Engineer: The target is a Costars family protein from Mesangiospermae, possibly just one domain of it, and the binder is an antibody Fv.

Target sequence: MNVEEEVGKLKEEIQRLGQQQPDGSYKVKFGVLFNDDRCANIFEALVGTLRAAKKRKFVTYDGELLLQGVHDNVEITLLPPVVAAA

Starting design: VH: EVQLQESGAELMKPGASVKISCKATGYTFILYYTEWIKQRPGHSLEWIGEIFVKLNDIYYNEKVKGKVTFTADASSNTAYMQLSSLTSEDSAVYYCARNSPDGLYWGQGTTLTVSS VL: DIELTQSPATLSVTPGDSVSLSCRASQSISSYLHWYQQKSHESPRLLIKYASESVSGIPSRFSGSGSGTDFTLSINSVETEDFGVYFCQQADSLLLTFGGGTKLDIK

Where does the antibody sit?

Analyst: Mainly on a helix bearing G48, R51, K55 and R56, and on a loop stretch from the acidic D62 and E64 to the hydrophobic L65, L66 and L67. Target residues have no prefix, while H: and L: mark the antibody's heavy and light chains, each numbered sequentially. Every structure and binding outcome here comes from computation rather than experiment.

Engineer: The starting design is our first incumbent. Would H:D57K/L:Y32E/L:D92K outcompete it for the target?

Analyst: No, it is predicted to lose by a wide margin. In the incumbent, H:D57 in CDR-H2 forms salt bridges with K55 and R56, L:Y32 in CDR-L1 hydrogen-bonds to the D62 backbone, and L:D92 in CDR-L3 bonds to G63 through its backbone. The variant has no reliable pose. Repulsion is a plausible cause, since lysine would face a basic patch and glutamate an acidic residue.

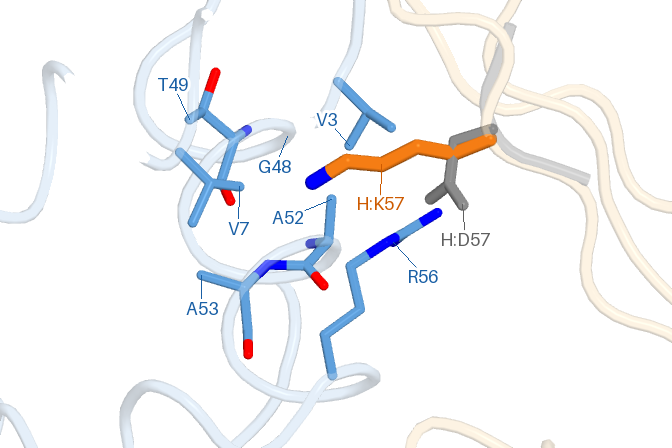
H:D57K overlaid on the earlier pose near A52 and R56, with the old side chain gray, the new one orange and target residues blue. These views use one predicted model apiece and draw its polar contacts as dashes; some don't hold up in repeat predictions, and the text doesn't count them.

Engineer: What happens to binding with H:L31N/H:Y59W/L:S93D?

Analyst: Predicted binding increases greatly, making this the incumbent. H:N31 in CDR-H1 keeps the leucine's contact with A45 but not E44, H:W59 lies against K55 as the tyrosine did, and L:D93, like the serine, only grazes E64. Nearby, L:A91 and L:D92 gain backbone hydrogen bonds with E64, though H:E35 loses its salt bridge to R51. CDR-L3 may be seated better, but no single edit can take the credit.

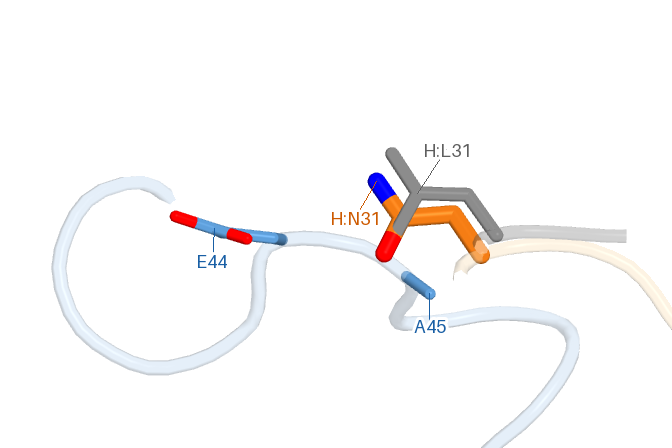
H:L31N beside target residues E44 and A45.

Engineer: Does H:N31T/L:L94R make the antibody stick better?

Analyst: No, modelled binding is much worse. H:N31 rests on A45, and L:L94 nestles among R51, K54, K55 and E64. No dependable pose emerges for the variant, but I suspect arginine is unwelcome among those basic side chains.

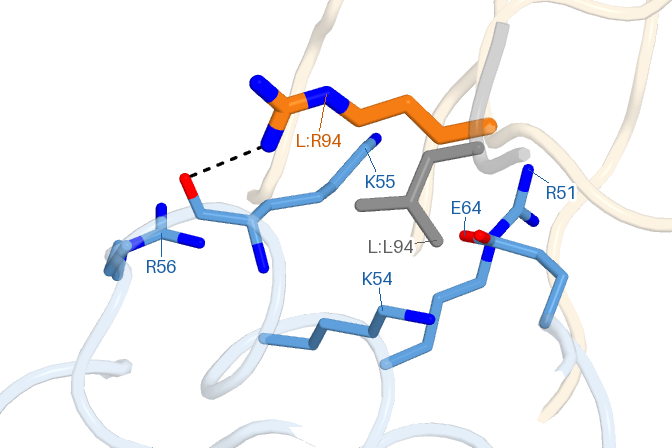
L:L94R with R51, K54, K55 and E64.

Engineer: Is H:N99H/L:Y32K deleterious?

Analyst: Yes, the prediction is that it hurts binding. H:H99 in CDR-H3 preserves the asparagine's hydrogen bond to E64 and contact with L65. L:K32 gains a salt bridge with D62, but gives up the tyrosine's bond to the D62 backbone and its contact with H71. CDR-L3 also loses hydrogen bonds. A charge pair apparently cannot replace the ring.

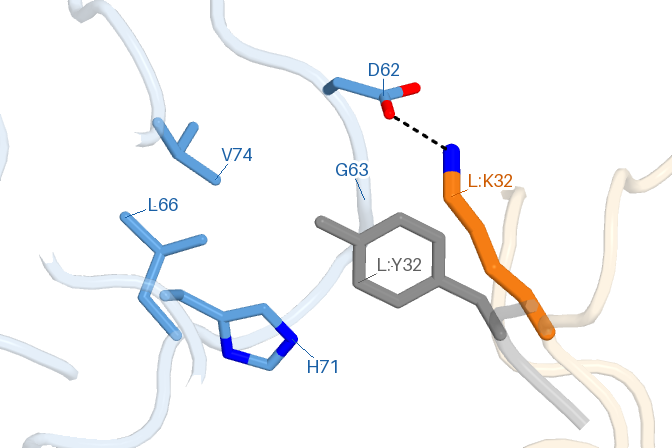
L:Y32K near D62, G63 and H71.

Engineer: Would you call H:P101G/L:A91M a stronger or weaker binder?

Analyst: Much weaker, as computed. H:P101 in CDR-H3 sits against L65, L66 and L67, while L:A91 bonds backbone to backbone with E64. The variant's pose is too uncertain to read. Glycine would remove hydrophobic surface and loosen the loop, and methionine might crowd a close approach.

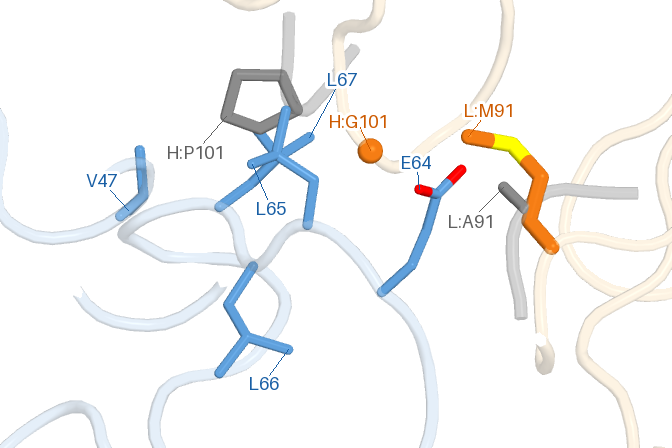
H:P101G/L:A91M with V47, E64, L65, L66 and L67.

Engineer: True or false: H:W59Y/H:P101S strengthens binding.

Analyst: False; expected binding gets far weaker. Tyrosine now only brushes K55, where tryptophan lay against it. H:S101 hydrogen-bonds to the L66 backbone and still meets L67, but loses proline's packing with L65 and L66. Either loss of nonpolar contact could be responsible.

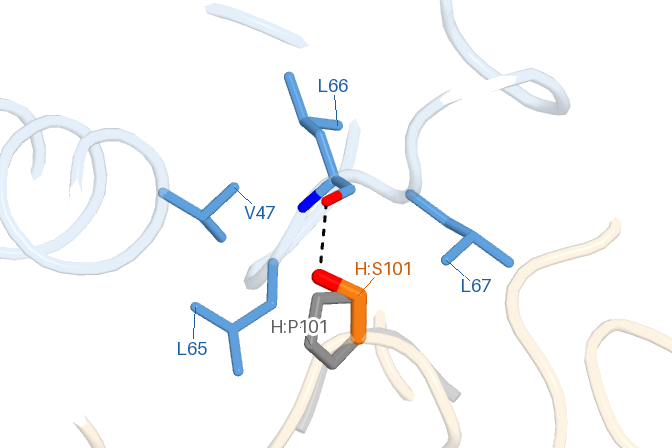
H:P101S beside V47, L65, L66 and L67.

Engineer: Would H:D102E/L:E53L/L:L94F outcompete the incumbent?

Analyst: Yes, the prediction favors it, and it takes over. H:E102 in CDR-H3 and L:L53 in CDR-L2 settle against L67 and V70 respectively, which their predecessors hardly reached. L:F94 keeps only K55 of the leucine's partners, while H:E35 regains its salt bridge to R51. Better coverage of hydrophobic residues may outweigh the losses.

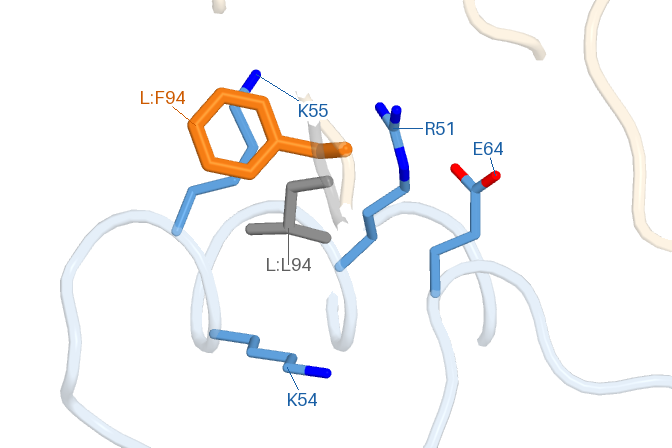
L:L94F with R51, K54, K55 and E64.

Engineer: What happens if I introduce H:S100K/L:Y32S?

Analyst: Predicted binding falls sharply. H:K100 in CDR-H3 only skims L65, as the serine did. L:S32 makes no lasting contact, whereas the tyrosine covered D62, G63 and H71. H:P101 also comes away from V47, and L:L53 from V70. The missing ring is the likelier cause, though the lysine may contribute.

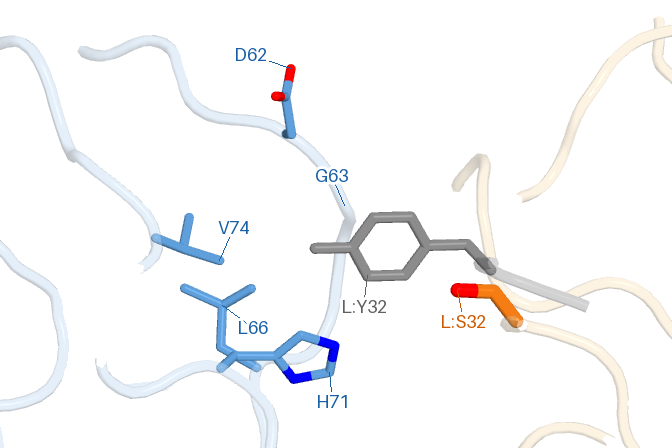
L:Y32S near D62, G63 and H71.

Engineer: Does H:Y33P/H:D57E/L:L53F improve binding?

Analyst: No, it is computed to be far worse. H:E57 retains the salt bridges to K55 and R56, and L:F53 still meets V70. The clearest change is in CDR-H1, where H:Y33 lay against G48 and R51 but proline touches L65 instead. The salt bridge from H:E35 to R51 also goes. Tyrosine probably suits this spot because glycine leaves room for a flat ring against the helix.

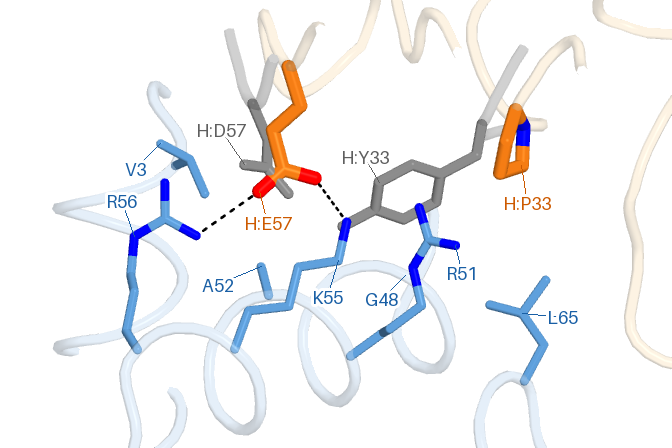
H:D57E/H:Y33P with G48, R51, K55, R56 and L65.

Engineer: Is H:E50N/L:Y32R/L:D92E harmful?

Analyst: Yes, severely so in the prediction. H:E50 in CDR-H2 pairs with R51 and K55, but neutral asparagine scarcely reaches R51. L:R32 keeps the bond to the D62 backbone yet loses H71, and L:E92 drops the hydrogen bond to G63. Contacts with L67 and V70 fade too. Losing the salt bridges looks costly, but the edits cannot be separated.

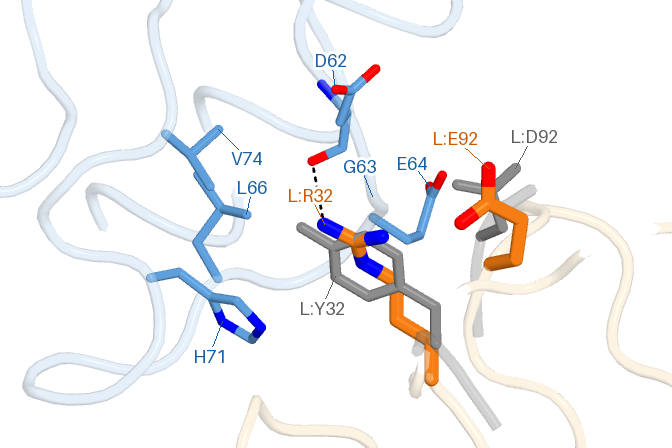
L:Y32R/L:D92E near D62, G63, E64 and H71.

Engineer: Is H:Y33Q/L:F94I a stronger or weaker binder?

Analyst: Weaker, by prediction. L:I94 keeps K55 and adds both packing and a backbone hydrogen bond with R51. H:Q33, however, leaves G48 and R51 for L65, as proline did. That repeated pattern suggests the tyrosine matters.

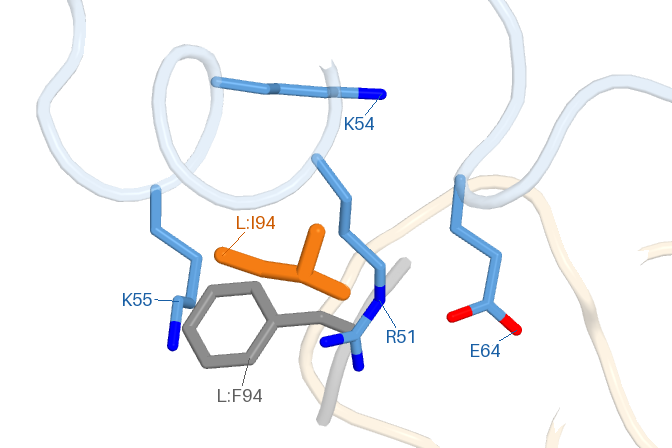
L:F94I with R51, K54, K55 and E64.

Engineer: True or false: L:Y50E/L:D92R/L:F94V strengthens binding.

Analyst: False; modelled binding weakens. L:Y50 in CDR-L2 bonds to the L65 backbone and lies against L67 and H71, while glutamate engages only H71. L:R92 trades the G63 hydrogen bond for a salt bridge with D62, and L:V94 keeps K55 while adding a backbone bond to R51. The new polar contacts seem not to repay what is lost.

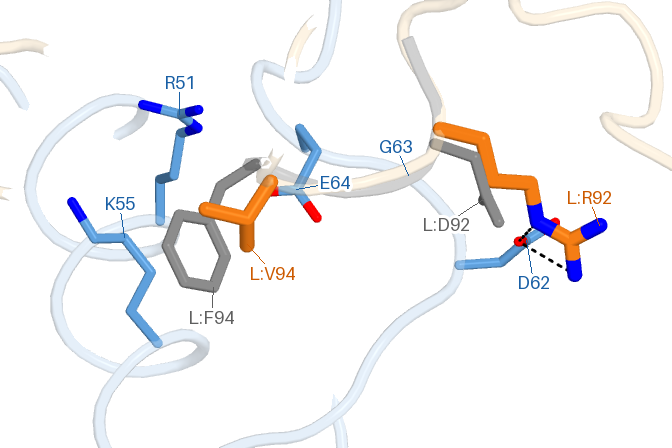
L:F94V/L:D92R with R51, K55, D62 and G63.

Engineer: Would H:E102N/L:F94P outcompete the incumbent?

Analyst: Yes, it is expected to, and it becomes the new incumbent. H:N102 largely lets go of L67, but L:P94 fits against R51 and K54 as well as K55, with a backbone hydrogen bond to R51. Elsewhere, H:L55 gains a backbone bond with V3. Proline's compact, rigid ring may suit the nonpolar stems of those basic side chains, although its effect is not isolated.

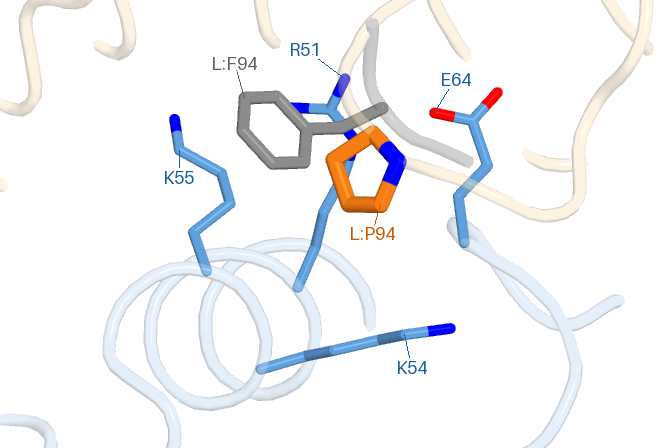
L:F94P with R51, K54, K55 and E64.

Engineer: What happens with L:S30N/L:Y32F/L:K49R?

Analyst: Predicted binding stays put, so the incumbent remains. L:F32 loses the hydrogen bond to D62 but keeps the ring's contacts with D62, G63, L66 and H71. L:N30 makes a bond to D62 that serine lacked, and the framework residue L:R49 stays at the fringe of L67. The ring appears more important than its hydroxyl, though the asparagine may be compensating.

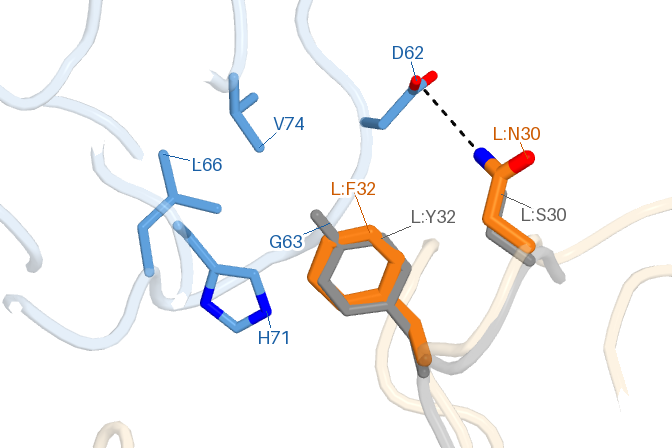
L:Y32F/L:S30N near D62, G63, L66 and H71.

Engineer: Does H:W59V/H:S100R make it stick better?

Analyst: No, computed binding is much worse. H:W59 spans K55 and R56, whereas valine hardly reaches K55. H:R100 remains marginal to L65, and H:P101 loses V47. A broad ring probably suits those long basic side chains. Still, both variants with a basic residue at H:100 fare badly, so that edit may share the blame.

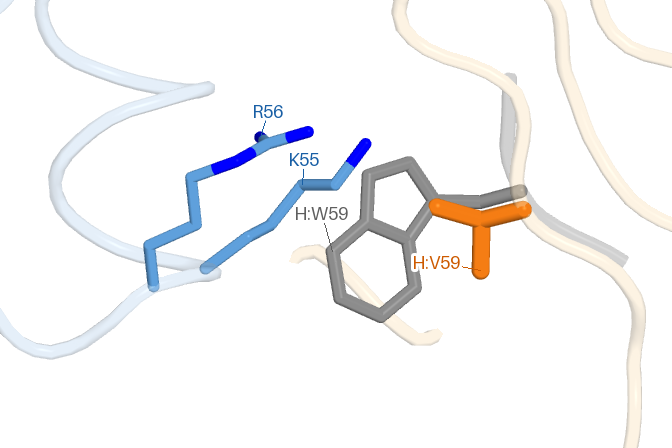
H:W59V beside K55 and R56.

Engineer: Is L:S30N/L:L53K/L:P94Q deleterious?

Analyst: Yes, it is predicted to be strongly so. This time L:N30 only grazes D62. L:K53 still touches V70, but brings a charge to a hydrophobic contact. L:Q94 keeps the backbone bond to R51 and the contact with K55, yet loses proline's packing with R51 and K54. That backbone bond alone does not seem sufficient.

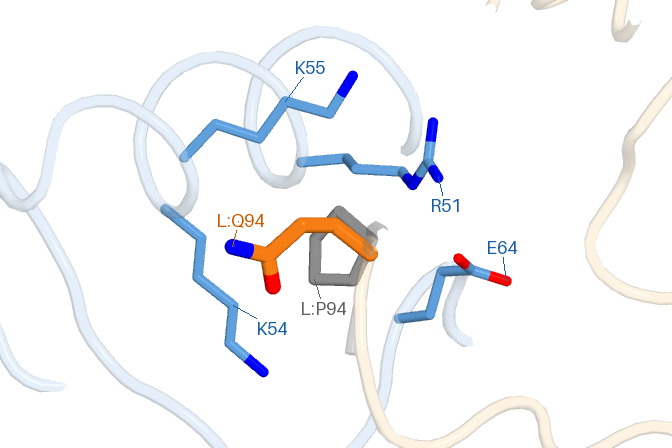
L:P94Q with R51, K54, K55 and E64.

Engineer: Would H:N31S/L:Y50M be stronger or weaker?

Analyst: Weaker, the prediction says. H:S31 loosens the asparagine's contact with A45. L:M50 still covers L67 and H71 but lacks tyrosine's hydrogen bond to the L65 backbone, and H:N99 loses its bond to E64. Both replacements of L:Y50 lose the L65 bond and fare worse, hinting that the hydroxyl is useful here.

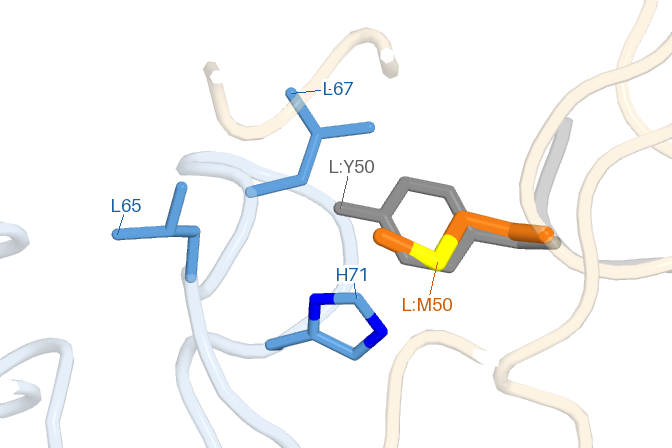
L:Y50M beside L65, L67 and H71.

Engineer: Which design comes out best overall?

Analyst: The incumbent from the H:E102N/L:F94P round, which has a confidently modelled interface and is predicted to bind far better than the start. Altogether it carries H:L31N/H:Y59W/H:D102N/L:E53L/L:S93D/L:L94P.

Final design: VH: EVQLQESGAELMKPGASVKISCKATGYTFINYYTEWIKQRPGHSLEWIGEIFVKLNDIWYNEKVKGKVTFTADASSNTAYMQLSSLTSEDSAVYYCARNSPNGLYWGQGTTLTVSS VL: DIELTQSPATLSVTPGDSVSLSCRASQSISSYLHWYQQKSHESPRLLIKYASLSVSGIPSRFSGSGSGTDFTLSINSVETEDFGVYFCQQADDPLLTFGGGTKLDIK

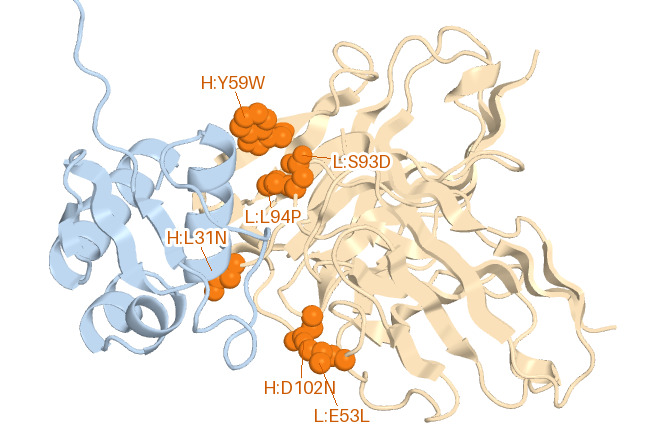
The whole final complex, with the target pale blue, the binder pale orange and side chains that differ from the start as orange spheres.

Engineer: So what does this target want from a binder?

Analyst: On the basic helix, the predictions favor acids at H:E35, H:E50 and H:D57 to pair with R51, K55 and R56. They also favor rings: H:Y33 over G48 and R51, H:W59 across K55 and R56, and L:P94 against R51, K54 and K55.

On the loop, they favor H:P101 against the leucines, tyrosine or phenylalanine at L:32, and L:Y50 bonding to the L65 backbone. A small L:A91 beside E64 and a hydrophobic L:L53 at V70 complete the picture.

They argue against positive charges facing the basic helix, against shrinking the aromatic residues or replacing H:P101, and against giving up ring packing for a salt bridge to D62. Every round combines edits, so these preferences are inferences, firmest where a pattern recurs.